The starting design is a 94-residue helical minibinder that rests its second and third helices against the target, the KfrA N-terminal DNA-binding domain-containing protein from Brevundimonas. Every structure and outcome here is computed, a model's view of the interface rather than a laboratory measurement.

Target sequence: MSSRPTCLERAYQLAESGSCRDLREIAAALKREGFTGIRAQLEGRSLTNALRALCRSNFRQADEATG

Starting binder sequence: SEIERLQRLMQKAIKMLERKGLKDDAKLARRFRRMIRRAARRGERERVRRYFRFFRMTLKEAFRQLLAAGQELDEEDLELEAIFANDDDFALDD

On binder helix 2, Leu28, Arg31 and Phe32 gather around the target's Leu8. From helix 3, Arg47 and Tyr51 meet the target's Glu9, Phe54 lies against its Tyr12 and Glu16, and Gln65 reaches its Arg45 and Ser46. Each variant mutates the running best, which is replaced only when predicted binding improves.

## Variant 1: Gln65 to Arg

The model suggests that Gln65 to Arg leaves affinity for the target much higher than before. Gln65, on helix 3, lies against the target's Arg45 and hydrogen bonds to Ser46, whereas Arg65 has no lasting partner. Elsewhere, binder Asp24 gains a hydrogen bond to the Arg45 backbone and Leu28 meets Ser46, while Thr58 and Glu61 withdraw from that serine. The benefit may come from this resettling. Arg65 is carried forward.

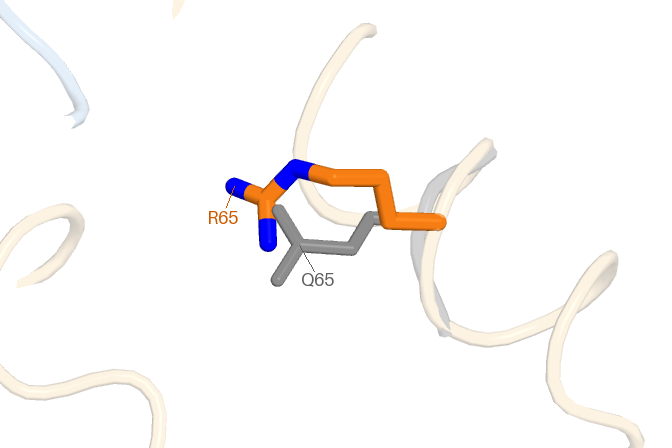
Gln65 to Arg, with no target residue near enough to draw; close-ups show old side chains in gray, new ones in orange and target residues in blue. Throughout, dashed lines are the polar contacts of just the one model drawn; the text follows the consensus of the predictions, so the two can differ.

## Variant 2: Arg47 to Met and Tyr51 to Phe

The complex formed by the target and the binder bearing Arg47 to Met and Tyr51 to Phe is predicted to be far looser than with the running best. Arg47 hydrogen bonds to the target's Ser3 and forms a salt bridge with Glu9, to which Tyr51 also hydrogen bonds. The mutations remove both the charge and the hydroxyl, and the model cannot place the binder reliably. Glu9 plausibly needs a polar partner, but the pair does not show which loss matters.

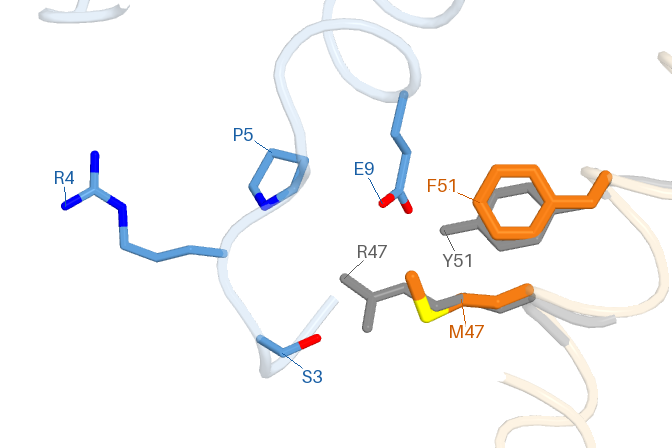
Arg47 to Met and Tyr51 to Phe, overlaid on the earlier pose beside target Ser3, Arg4, Pro5 and Glu9.

## Variant 3: Arg47 to Tyr

Relative to the running best, Arg47 to Tyr is predicted to bind far worse. The bonds to the target's Ser3 and Glu9 disappear, and Tyr47 finds no stable replacement. Since this mutation comes alone, it points to a need for a flexible, positively charged side chain here.

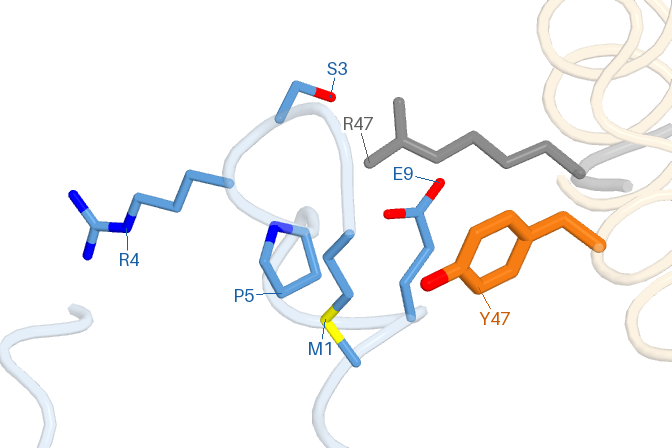
Arg47 to Tyr, with target Ser3, Arg4, Pro5 and Glu9.

## Variant 4: Arg31 to Glu

For this binder, Arg31 to Glu is predicted to hinder binding severely. Both side chains reach from helix 2 to the target's Leu8, but only arginine hydrogen bonds to the backbone of Gln41. A carboxylate cannot donate to a backbone carbonyl, so the lost bond and reversed charge are likely causes.

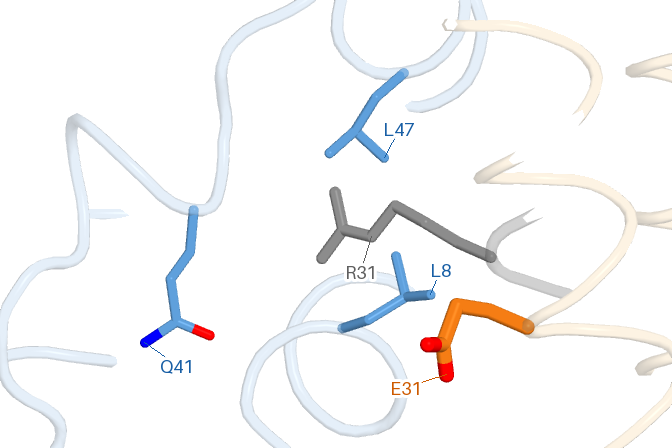
Arg31 to Glu, with target Leu8, Gln41 and Leu47.

## Variant 5: Met57 to Ile and Glu61 to His

The model suggests that Met57 to Ile with Glu61 to His lowers affinity. Ile57 keeps methionine's contact with the target's Leu54 and adds Tyr12, while His61 reaches Ala50 and Leu54 from a previously idle position. On helix 2, however, Asp24 loses its bond to the target's Arg45 and Arg31 leaves Leu8. Closer packing along one helix may come at the other's expense.

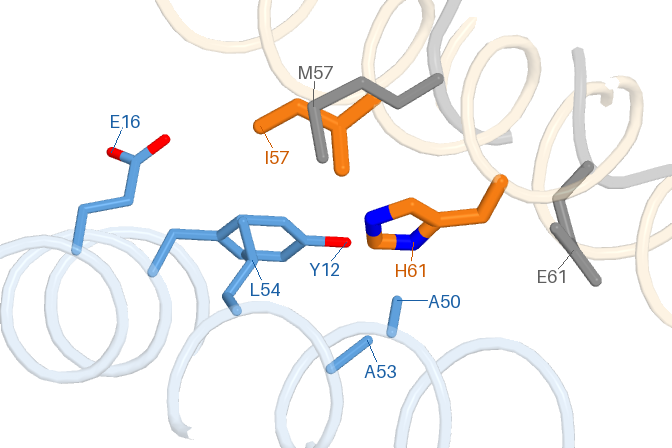
Met57 to Ile and Glu61 to His, with target Tyr12, Ala50 and Leu54.

## Variant 6: Tyr51 to Leu and Phe54 to Tyr

With Tyr51 to Leu and Phe54 to Tyr, the modelled complex is likely much tighter than with the running best. Leu51 still rests against the target's Glu9 but gives up the hydrogen bond. Tyr54 keeps phenylalanine's contact with the target's Tyr12 and also lies against Glu16, hydrogen bonding to it. The new hydroxyl is an appealing explanation, though neither mutation is tested alone. Both are carried forward.

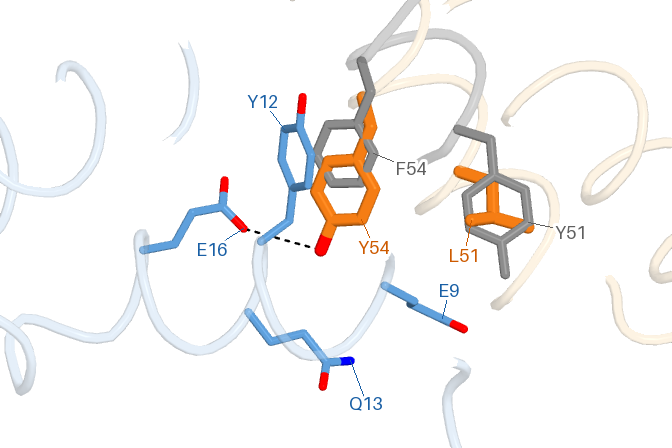
Tyr51 to Leu and Phe54 to Tyr, with target Glu9, Tyr12, Gln13 and Glu16.

## Variant 7: Asp24 to Gly

Relative to the running best, Asp24 to Gly is predicted to bind worse. Asp24 only grazes the target's Arg45 and Ser46, and glycine loses even that, although binder Thr58 and Glu61 gain contacts nearby. So light a touch hardly explains the drop. Glycine may loosen helix 2, or the negative charge near Arg45 may be useful.

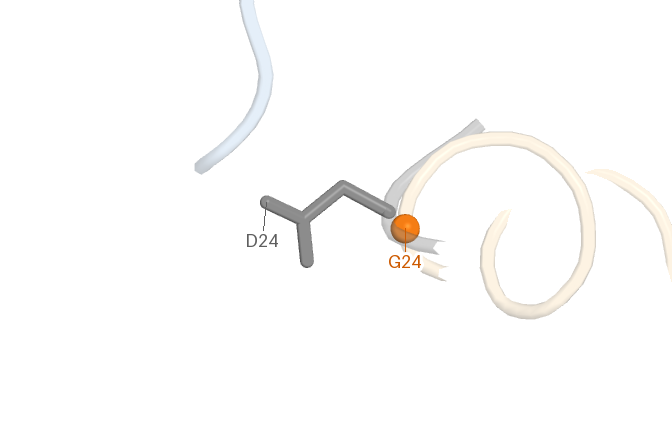
Asp24 to Gly, with the old binder overlaid on the new pose and no target residue within drawing range.

## Variant 8: Glu61 to His

For this binder, Glu61 to His is expected to be binding-neutral. Neither residue holds on to the target, and the histidine contacts of variant 5 do not recur. Glu61 stays.

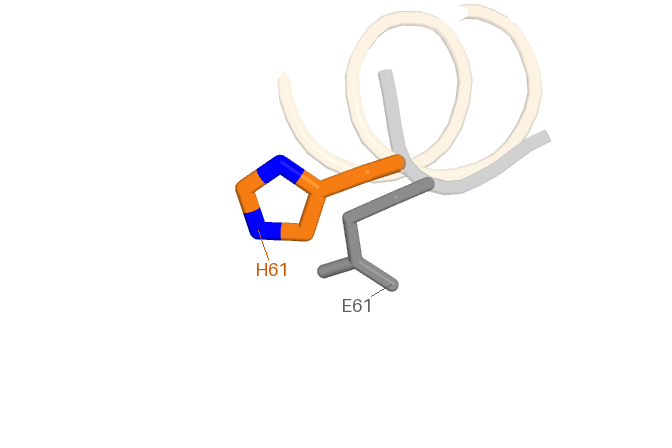
Glu61 to His, with no target residue close enough to show.

## Variant 9: Arg31 to Trp

The model suggests that Arg31 to Trp leaves affinity lower than before. Tryptophan touches the target's Leu8 but, like glutamate, makes no bond to the Gln41 backbone. Binder Leu28 and Phe32 also lose Leu8, so the bulky ring seems to disturb its neighbors' packing.

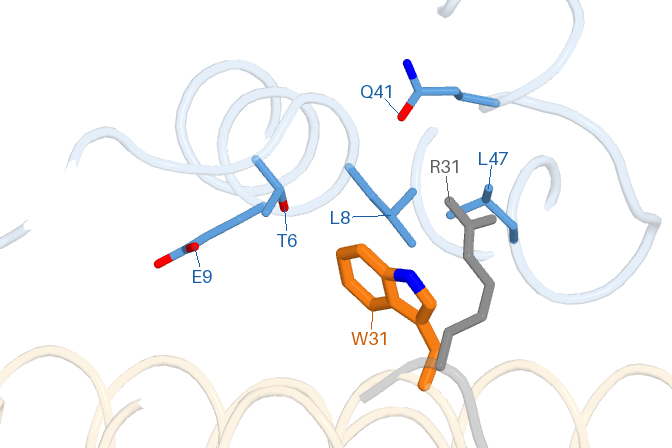
Arg31 to Trp, with target Leu8, Glu9, Gln41 and Leu47.

## Variant 10: Met57 to Ile

The complex bearing Met57 to Ile is expected to be looser than with the running best. Either residue touches the target's Leu54, and binder Asp24 even gains hydrogen bonds to the backbone of Arg45 and Ser46, so the contacts do not explain the loss. Flexible methionine may fit better than branched isoleucine. Together with variant 8, this makes Ile57 the likelier culprit in variant 5, although the background differs.

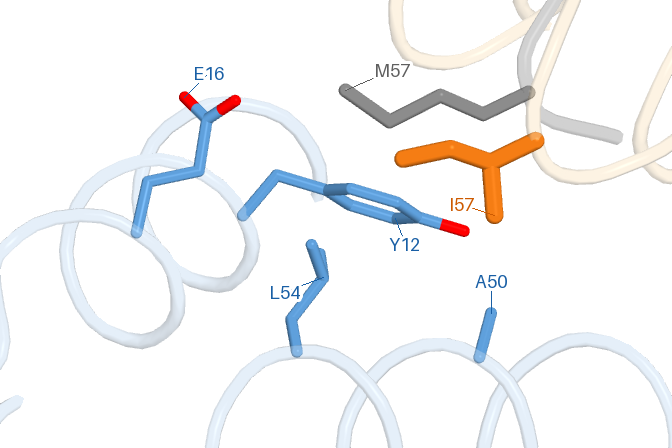
Met57 to Ile, with target Tyr12, Glu16, Ala50 and Leu54.

## Variant 11: Asp89 to Asn

Relative to the running best, Asp89 to Asn is predicted to bind about the same. The position lies in a loop near the binder's C-terminus, and neither the acid nor the amide engages the target.

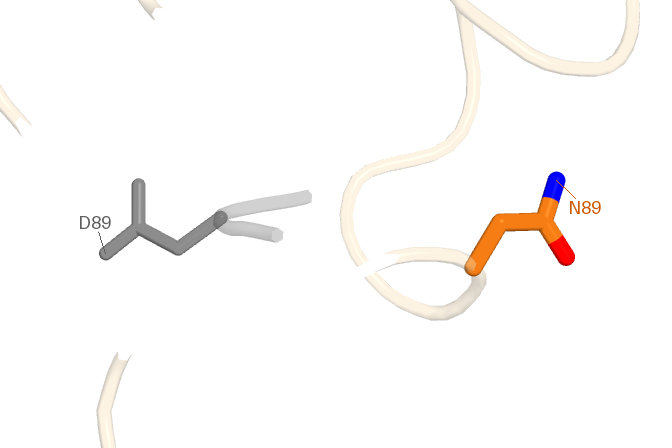
Asp89 to Asn, with the old binder overlaid on the new pose and no target residue near enough to draw.

## Variant 12: Leu51 to Asn

Leu51 to Asn is predicted to be binding-neutral. Asparagine keeps the contact with the target's Glu9 and adds a hydrogen bond to it, but binder Arg50 loses its salt bridge to the same glutamate. One polar interaction may simply replace another. Leu51 stays.

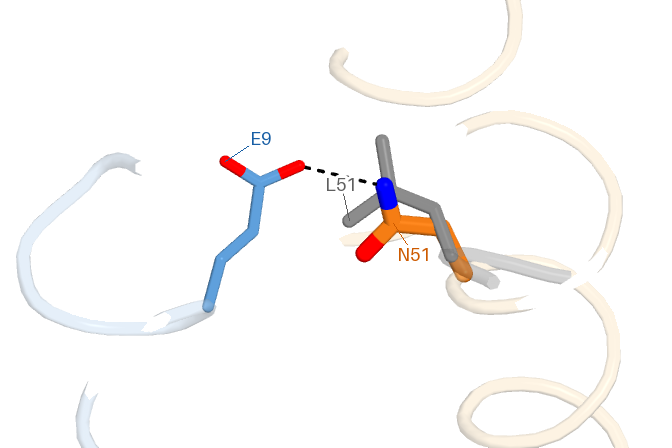
Leu51 to Asn, with target Glu9.

## Variant 13: Leu28 to Ala

The model suggests that Leu28 to Ala reduces affinity. Leucine fits against the target's Leu8, Ser46 and Leu47, whereas alanine only brushes Glu43 and Leu47. Binder Arg31 also loses its bond to Gln41. New hydrogen bonds from binder Asp25 to the backbone of Arg45 and Ser46 apparently cannot make up for an underfilled hydrophobic patch.

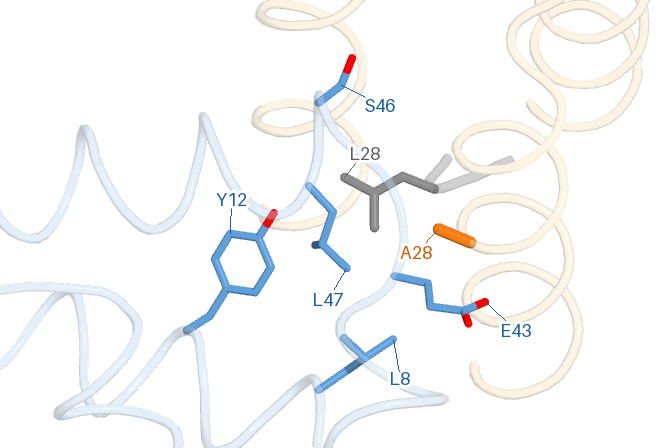
Leu28 to Ala, with target Leu8, Glu43, Ser46 and Leu47.

## Variant 14: Arg53 to Gln and Tyr54 to Arg

With Arg53 to Gln and Tyr54 to Arg, the modelled complex is likely no different in strength from the running best. Gln53 gives up the salt bridge to the target's Glu16, but Arg54 forms one while still lying against Tyr12. Binder Arg50 loses its bridge to Glu9. The pair suggests that Glu16 can take its positive partner from either position. Neither mutation is kept.

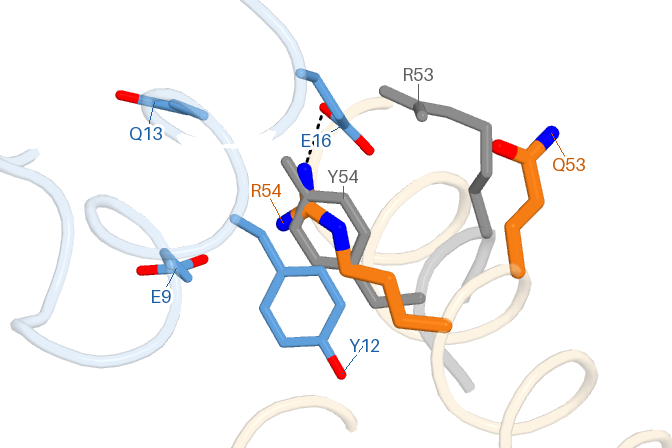
Arg53 to Gln and Tyr54 to Arg, with target Glu9, Tyr12, Gln13 and Glu16.

## Variant 15: Asp24 to Gly and Ala62 to Val

Relative to the running best, Asp24 to Gly with Ala62 to Val is expected to bind worse. Gly24 again loses touch with the target, while Val62, on helix 3, just reaches Ser46 where alanine has no regular contact. Gly24 alone already gives a predicted loss, so valine offers no evident rescue.

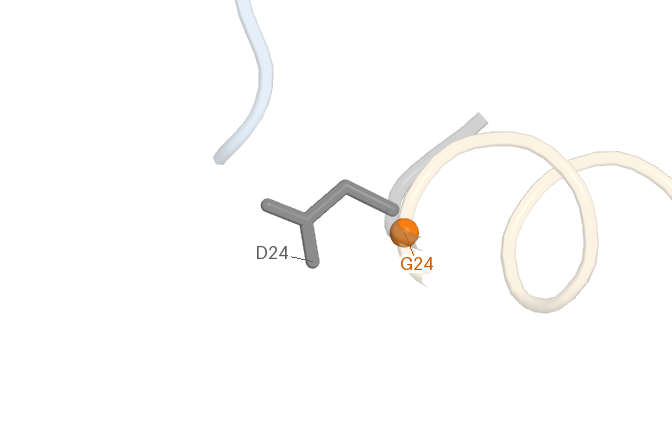
Asp24 to Gly, with the old binder overlaid on the new pose and no target residue close enough to appear.

## Variant 16: Arg47 to Lys

For this binder, Arg47 to Lys is expected to be binding-neutral. Lysine preserves the salt bridge to the target's Glu9 and hydrogen bonding to Ser3, though not the bond to the Arg4 backbone. Set beside the methionine and tyrosine variants, this suggests that a positive charge on a long side chain is what counts. Arg47 stays.

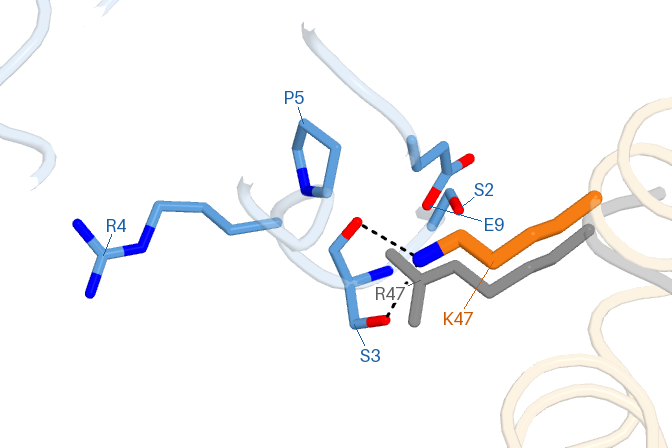
Arg47 to Lys, with target Ser3, Arg4, Pro5 and Glu9.

## Variant 17: Leu28 to Tyr

The model suggests that Leu28 to Tyr leaves affinity far lower than before. Tyrosine keeps the target's Leu8 and Leu47, leaves Ser46, and hydrogen bonds to the backbone from Ala40 to Glu43. Binder Asp24 now sits near the like-charged Glu43. Despite its added contacts, the ring may be too large for the site, forcing a less favorable fit.

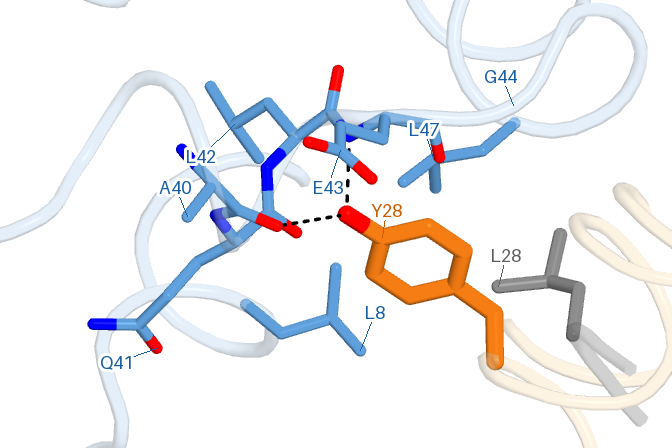
Leu28 to Tyr, with target Leu8, Ala40 through Gly44, and Leu47.

## Variant 18: Thr58 to Val

The complex bearing Thr58 to Val is predicted to be looser than with the running best. Threonine, on helix 3, lightly touches the target's Tyr12 and Ser46. Valine, which replaces the hydroxyl with a methyl, presses against Ser46 and Leu47, while binder Arg31 loses Leu8. A small polar residue may suit this spot, since Thr58 hydrogen bonds to Tyr12 in several other poses.

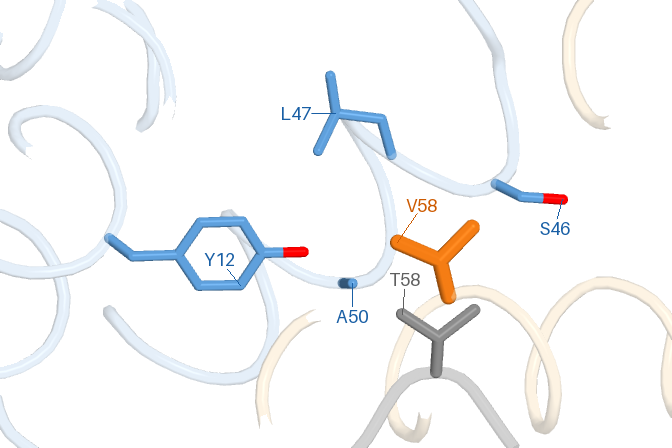
Thr58 to Val, with target Tyr12, Ser46, Leu47 and Ala50.

## What the target wants

The best design overall is variant 6, which carries Gln65 to Arg, Tyr51 to Leu and Phe54 to Tyr. It is predicted to bind far better than the starting design, with a confidently modelled interface.

Final binder sequence: SEIERLQRLMQKAIKMLERKGLKDDAKLARRFRRMIRRAARRGERERVRRLFRYFRMTLKEAFRRLLAAGQELDEEDLELEAIFANDDDFALDD

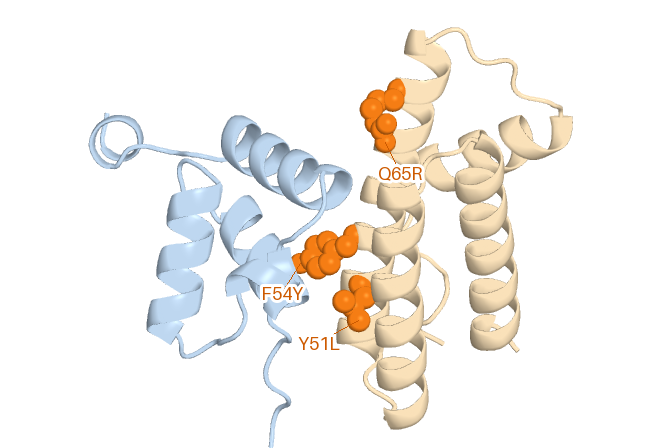
The final complex, with the target in pale blue, the binder in pale orange and side chains that differ from the start as orange spheres.

The predictions favor positive and hydrogen-bonding partners for the target's acidic residues. Binder position 47 needs arginine or lysine to meet Glu9 and Ser3, while neighboring position 51 accepts leucine or asparagine. The target's Tyr12 and Glu16 are well served by Tyr54 with Arg53, or by Arg54 with Gln53.

Around the target's Leu8 and Leu47, they favor a medium-sized hydrophobic residue, Leu28, beside an Arg31 that can reach the Gln41 backbone. Binder Met57 against the target's Leu54, Thr58 and Asp24 are best retained, and Arg65 is preferred to glutamine despite having no direct partner. Positions 61 and 89 tolerate the mutations tried.

The changes to avoid, on these predictions, are removing the charge at 47, putting an acid or bulky ring at 31, shrinking or enlarging 28, and placing glycine at 24, isoleucine at 57 or valine at 58. Extra contacts alone are a poor guide, since several variants gain them and are still predicted to bind worse.